# Reshaping a nanobody against a Geobacter DUF1902 protein

Let's begin with the surface our nanobody covers on its target, a DUF1902 domain-containing protein from Geobacter sp. An isoleucine-rich strand offers backbone for pairing, and beside it a helical stretch presents leucines and arginines. All the structures and binding effects here are computed predictions, not measurements.

Here is the target: MKDDRLVYSAEQQINDEHYCISVYCRSDGRHYAKTFLSETDIIINDGSSLEEVLRIHRDLLPLAVTSRRSREILRSPRQELQEA

And the starting nanobody: QVQLVESGGGLVQPGGSLRLSCAASGFTLTDYGLYWVRQAPGKGPEWLSHMAAGDGEIKYTDSVKGRFTISRDNAKNTLYLQMNSLKPDDTAVYYCVAEKGGPPIITYWGQGTQVTVSS

Numbering runs sequentially along each chain, without an antibody scheme. The nanobody's CDR3 loop pairs with the backbone of target Thr40, Ile42 and Ile44. Its framework covers target Leu60 and Leu63, while residues from all three CDRs gather around target Arg71, Leu74 and Arg75. We build each variant on the best design so far, the incumbent.

## K59E/E99W/I105N

Once K59E/E99W/I105N is made, the predicted interaction is severely undermined. In the incumbent, Lys59 lies against target Leu74, Glu99 forms salt bridges with target Arg71 and Arg75, and Ile105 pairs with the target backbone. The variant cannot be placed reliably, so the loss of the acid at 99 is only one suspect.

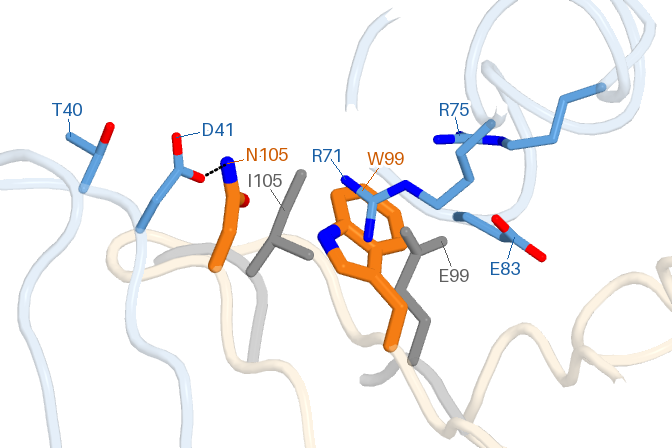
Binder I105N and E99W near target Thr40, Arg71 and Arg75, with old side chains gray, new ones orange and target residues blue. In every panel, a dashed line is a polar contact in that particular model; only those that persist from model to model count as bonds in the text.

## H50V/P104D/I105W

There is reason to expect that H50V/P104D/I105W makes binding weaker. Binder His50 rests on target Leu74 and Arg75, and binder Pro104 on target Thr40 and Ile42. Aspartate may suit that partly nonpolar spot poorly, but we have no dependable structure to check.

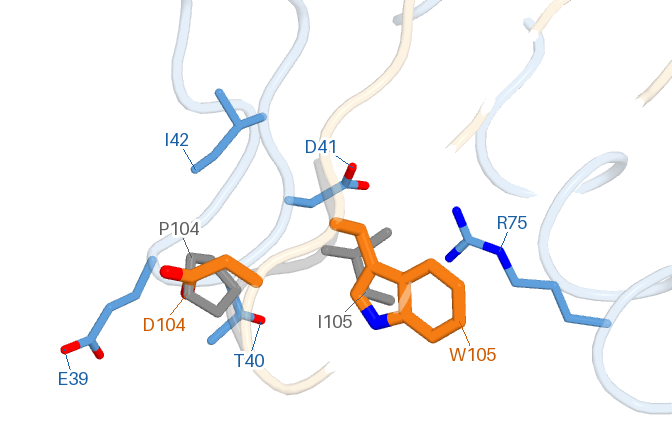
Binder I105W and P104D beside target Thr40, Asp41 and Ile42.

## H50D/E57S/T107V

Judged against the incumbent, the H50D/E57S/T107V variant's modelled hold is far looser. Besides His50, it replaces binder Glu57, which only grazes target Gln79, and binder Thr107, whose hydroxyl bonds to the backbone of target Ile42. The new contacts are uncertain, and we cannot divide the blame.

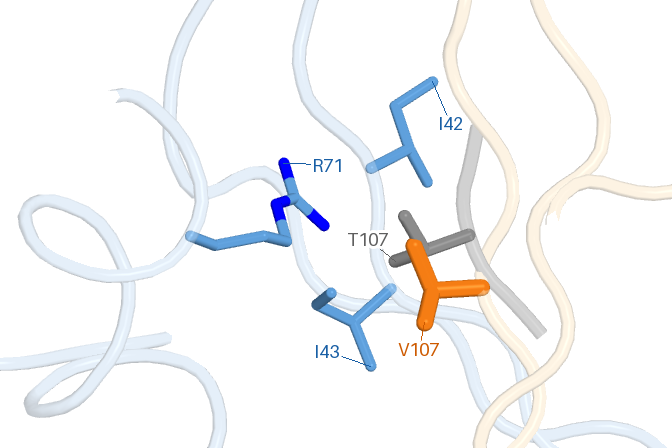
Binder T107V beside target Ile42, Ile43 and Arg71.

## K59L

Grafting K59L onto the incumbent loosens its predicted grip. The lysine touches target Leu74 and hydrogen-bonds to the backbone of target Ser76. Leucine's side chain cannot form such a bond, but without a trustworthy pose the cause stays open.

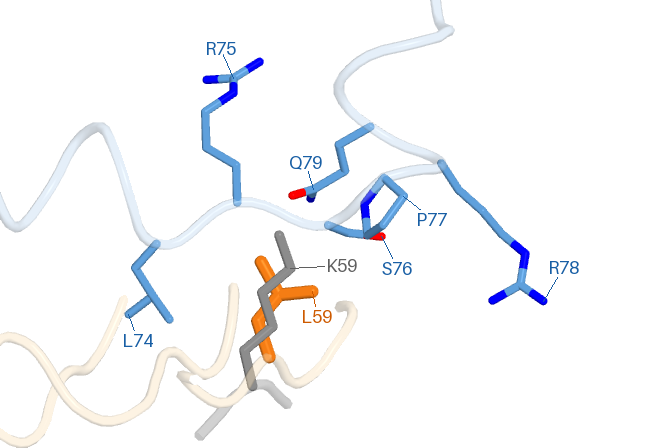
Binder K59L near target Leu74, Arg75 and Ser76.

## A52L/K59R/E99N

With A52L/K59R/E99N in place, the computed interaction is undermined. Binder Ala52 has no lasting contact, and arginine keeps the charge at 59, but asparagine at 99 cannot form salt bridges with the target arginines. That is a plausible cost, although no clear binding arrangement emerges.

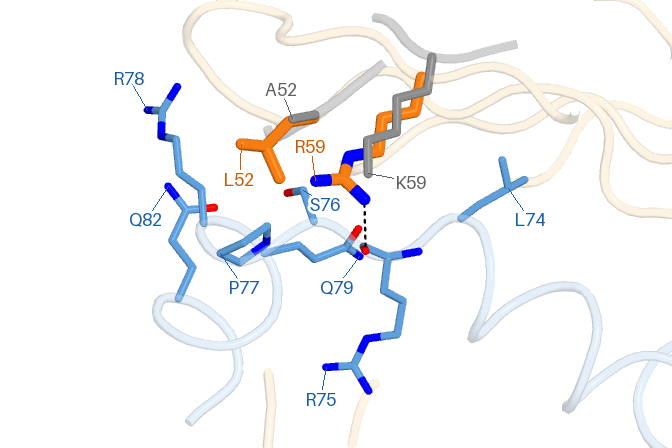
Binder K59R and A52L near target Leu74, Arg75 and Ser76.

## E99K

We can expect E99K alone to make binding weaker. It puts a positive charge where glutamate pairs with target Arg71 and Arg75. The variant's placement is unresolved, but losing that attraction, and perhaps adding repulsion, is a natural explanation.

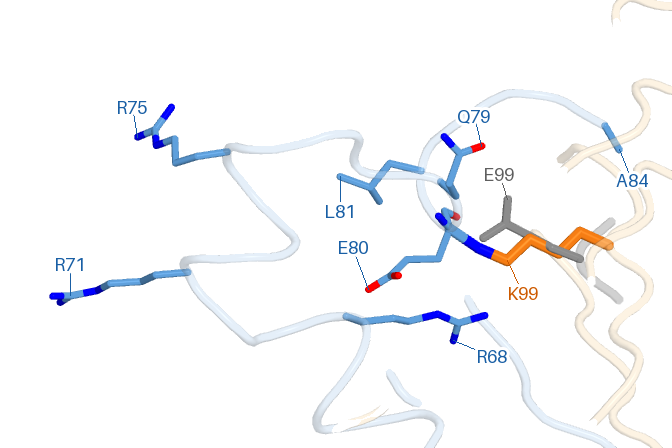
Binder E99K near target Arg68, Arg71 and Arg75.

## I105V

Next to the incumbent, the I105V variant's predicted hold is neither firmer nor looser. Both residues make backbone hydrogen bonds with target Thr40 and Ile42, probably because both are beta-branched and comfortable in a strand. We keep isoleucine.

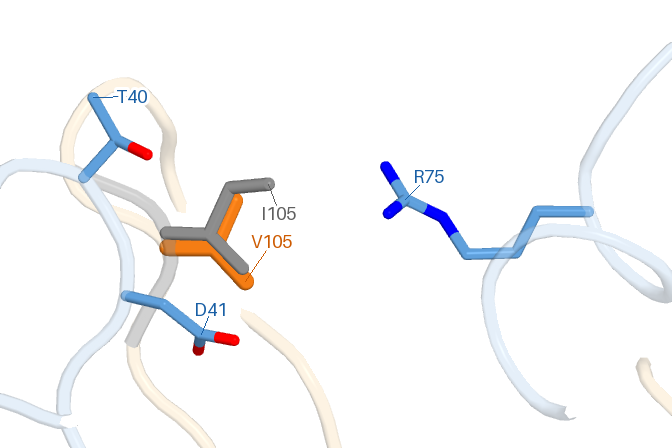
Binder I105V beside target Thr40, Asp41 and Arg75.

## E57L/I105P/T107N

Adding E57L/I105P/T107N to the incumbent greatly loosens its modelled grip. Binder Ile105 and Thr107 supply the backbone pairing with target Thr40, Ile42 and Ile44. Proline lacks an amide hydrogen and could break that ladder, though three substitutions and no reliable pose leave this an inference.

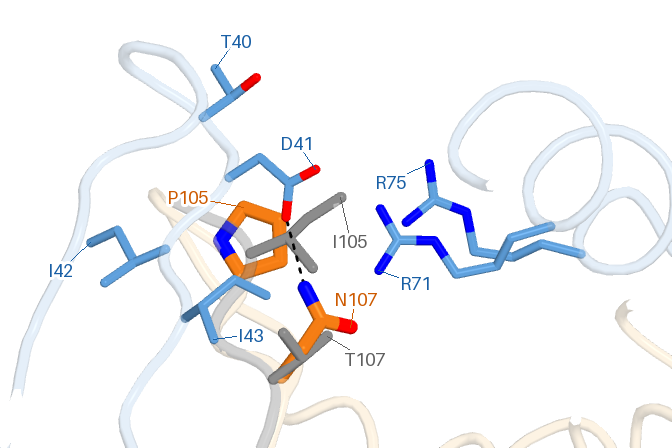
Binder T107N and I105P along target Thr40 to Ile43.

## H50Y/A52T/T107I

Once we make H50Y/A52T/T107I, the predicted interaction weakens. Binder Tyr50 still rests on target Leu74 and Arg75, and binder position 52 still has no stable partner. The new isoleucine keeps the backbone pairing, trading threonine's additional hydrogen bond for packing against target Ile43 and Arg71. These contacts don't clearly explain the decline.

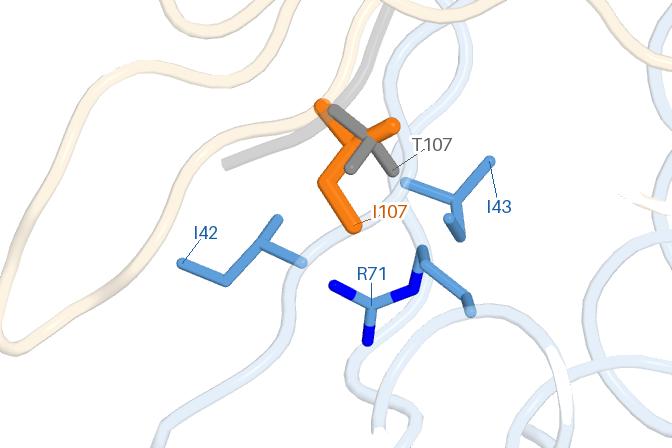
Binder T107I beside target Ile42, Ile43 and Arg71.

## Y35H

Y35H is expected to make binding weaker. Tyrosine lies against target Arg71, Leu74 and Arg75 and hydrogen-bonds to the last, whereas histidine reaches only Arg71. Binder Trp47 picks up target Ser70, apparently too little to offset the missing hydrogen bond and packing.

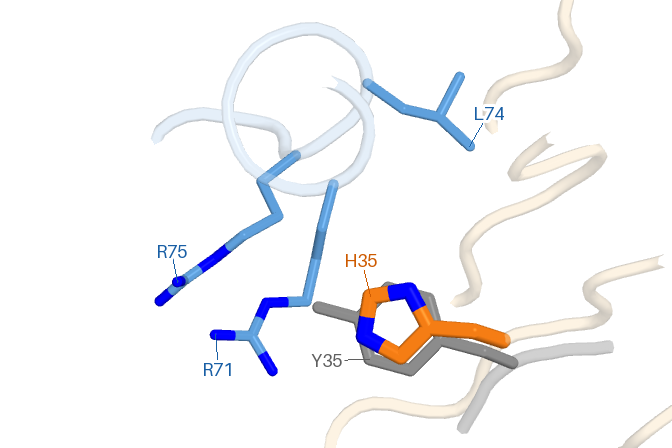
Binder Y35H facing target Arg71, Leu74 and Arg75.

## L29I/P103E/I106V

Judged against the incumbent, the L29I/P103E/I106V variant's computed hold is firmer. Binder position 29 has no persistent contact either way, position 103 lets go of target Thr40, and position 106 keeps target Ile44 but loses Ile42. The contacts don't explain the gain, and no single substitution can claim it. We carry all three forward.

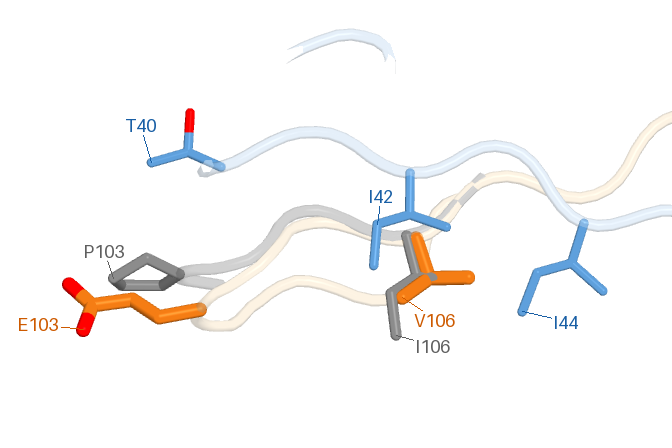
Binder I106V and P103E near target Thr40, Ile42 and Ile44.

## Y35W/K59H/Y108L

Grafting Y35W/K59H/Y108L onto this new incumbent sharply loosens its predicted grip. Binder Tyr35 and Lys59 meet at target Leu74, and binder Tyr108 covers target Ile44. Disturbing helix and strand contacts together may be too much, but the variant has no credible pose to inspect.

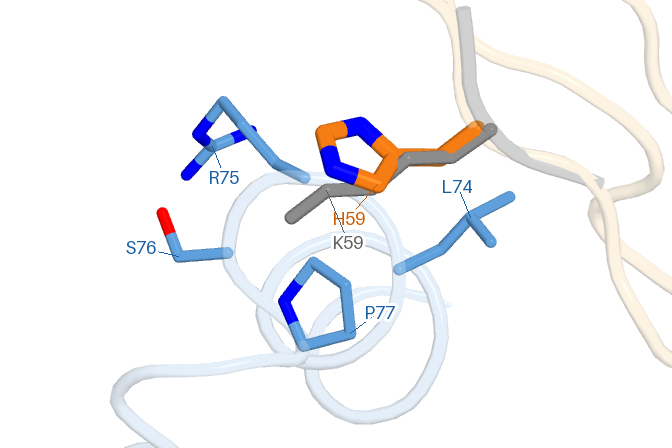
Binder K59H near target Leu74, Arg75 and Ser76.

## V106L/T107G/Y108D

Once V106L/T107G/Y108D is made, the modelled interaction is badly undermined. All three original residues engage target Ile44, through packing or backbone bonds. Where their replacements sit is unclear; glycine may slacken the strand, and aspartate is a poor partner for isoleucine.

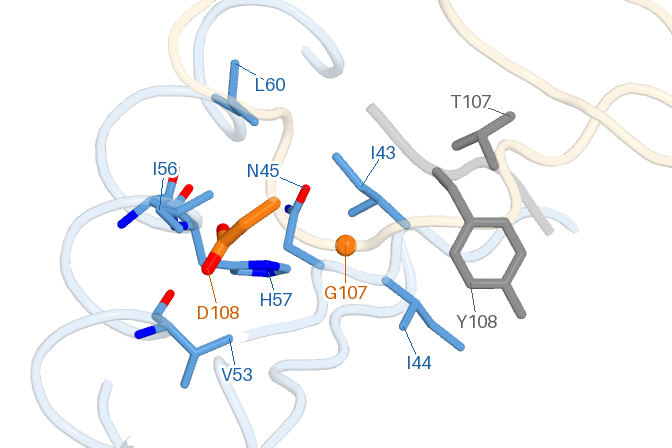
Binder T107G and Y108D, laid onto the earlier design's pose, near target Ile43, Ile44 and Asn45.

## Y35N

There is reason to expect that Y35N makes binding much stronger. In the current incumbent, Tyr35 leans on target Arg71, Leu74 and Arg75 but no longer hydrogen-bonds to Arg75. Asparagine gives up the packing and makes that bond.

The neighbours adjust too. Binder His50 gains a hydrogen bond to target Arg75, and binder Pro45 reaches target Thr66. Meanwhile, bonds to the backbone of target Ser67 and Ser76 go, as does binder Glu99's packing on target Arg75. Since histidine also shrinks position 35, I infer that the benefit needs a compact group that actually bonds to the arginine. This becomes our incumbent.

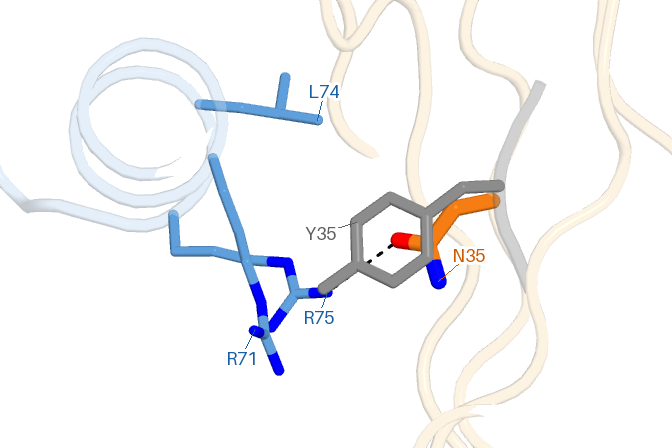
Binder Y35N facing target Arg71, Leu74 and Arg75.

## Y108M

Compared with the incumbent, the Y108M variant's predicted hold is looser. Tyrosine sits against target Ile44, while methionine only brushes it. A broad, rigid ring seems to cover this hydrophobic side chain better than a flexible chain does.

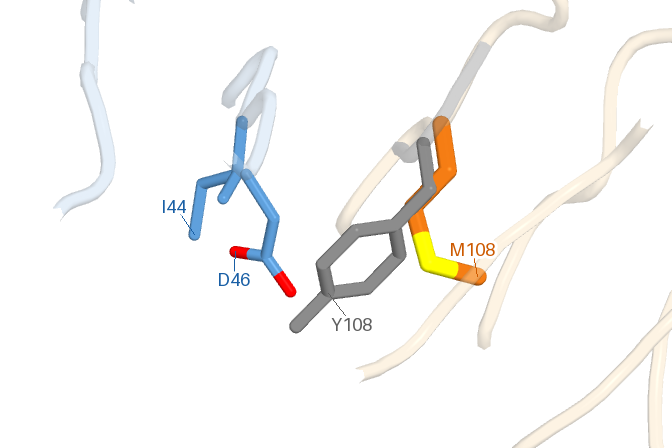
Binder Y108M beside target Ile44 and Asp46.

## P104G

Putting P104G into the incumbent loosens its computed grip. Proline nestles against target Thr40 and Ile42; glycine scarcely reaches Thr40. Binder Val106 and Thr107 gain contacts with target Ile42, while binder Lys59 leaves target Leu74. Proline probably contributes both packing and loop stiffness.

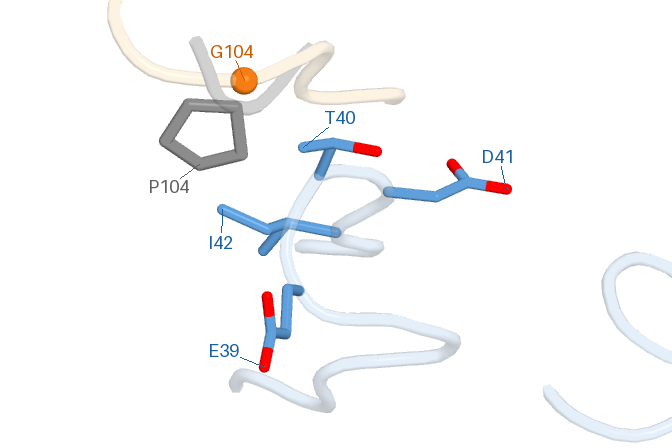
Binder P104G along target Glu39 to Ile42.

## E99T

With E99T made, the predicted interaction is undermined. Both salt bridges to target Arg71 and Arg75 disappear, and threonine merely skims Arg75. Because threonine is neutral, this suggests that losing the acid is costly even without repulsion.

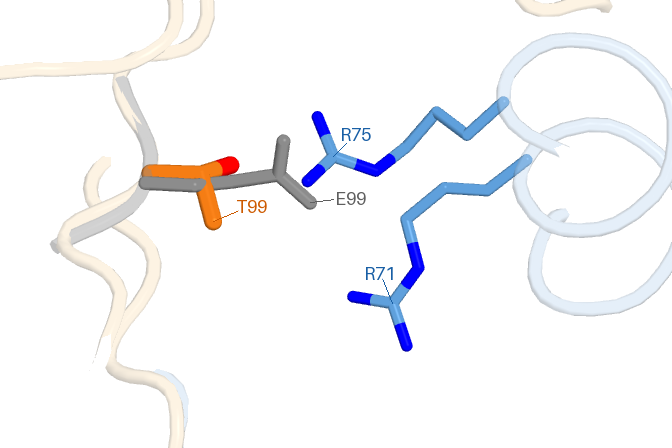
Binder E99T facing target Arg71 and Arg75.

## K59V

We expect K59V to make binding neither stronger nor weaker. Valine keeps the contact with target Leu74 but lacks lysine's hydrogen bond, now to the backbone of target Arg75. Binder His50 also loses its packing on that leucine and its bond to that arginine. So lysine's bond looks dispensable here, and the contacts don't say why leucine fares worse in the starting design. Lysine stays.

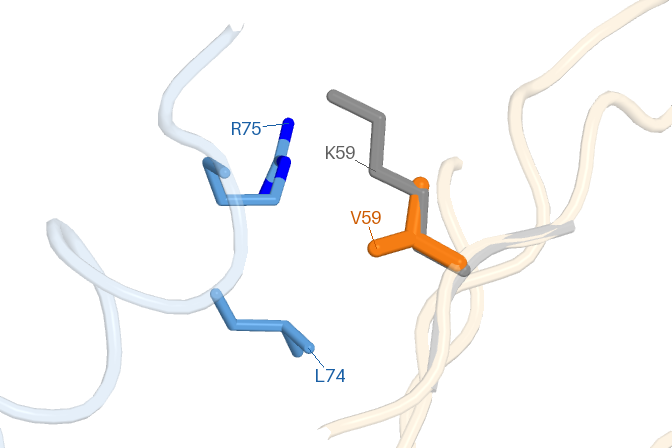
Binder K59V beside target Leu74 and Arg75.

## T107F

Judged against the incumbent, the T107F variant's modelled hold is about the same. Phenylalanine preserves the backbone pairing with target Ile42 and Ile44 and adds packing on target Asp41 and Arg71. However, binder Glu99 loses its bridge to that arginine, and binder His50 and Lys59 leave target Leu74. Gains and losses may cancel, and we keep threonine.

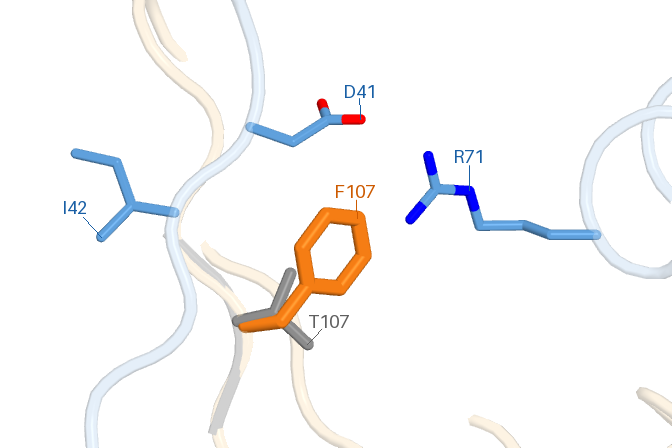
Binder T107F near target Asp41, Ile42 and Arg71.

## What this target wants

Our best design carries L29I/Y35N/P103E/I106V and is predicted to bind far better than the start, with a confidently modelled interface.

Here is its sequence: QVQLVESGGGLVQPGGSLRLSCAASGFTITDYGLNWVRQAPGKGPEWLSHMAAGDGEIKYTDSVKGRFTISRDNAKNTLYLQMNSLKPDDTAVYYCVAEKGGEPIVTYWGQGTQVTVSS

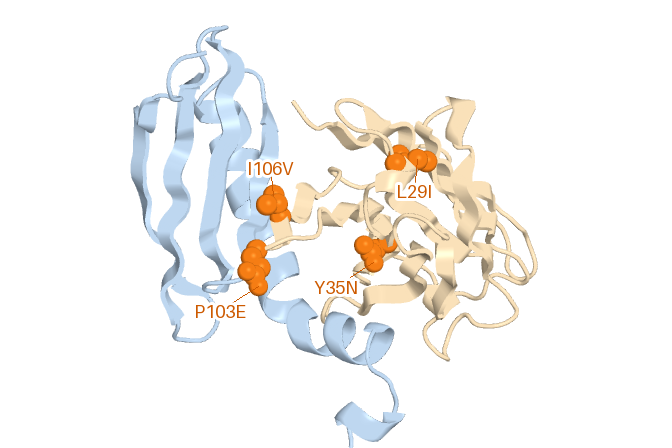
The whole complex, with the target pale blue, the binder pale orange and side chains that differ from the start as orange spheres.

Along the target's strand, the predictions favor backbone pairing through binder positions 105 and 107, flanked by proline at 104 and tyrosine at 108 for packing. Position 105 accepts isoleucine or valine, and 107 threonine or phenylalanine. Binder Ile29, Glu103 and Val106 are supported only as a set.

At target Arg71 and Arg75, they favor an acid at binder position 99 and a small hydrogen-bonding asparagine at 35, with binder His50 and Lys59 covering target Leu74. The binder's framework residues Pro45, Trp47, Tyr95 and Trp109 provide broad packing on the helical surface, although no variant tests them.

The predictions argue against removing or reversing the charge at 99, histidine at 35, and flexible replacements at 104 or 108. More tentatively, they discourage proline or glycine at the two positions that pair with the target's backbone.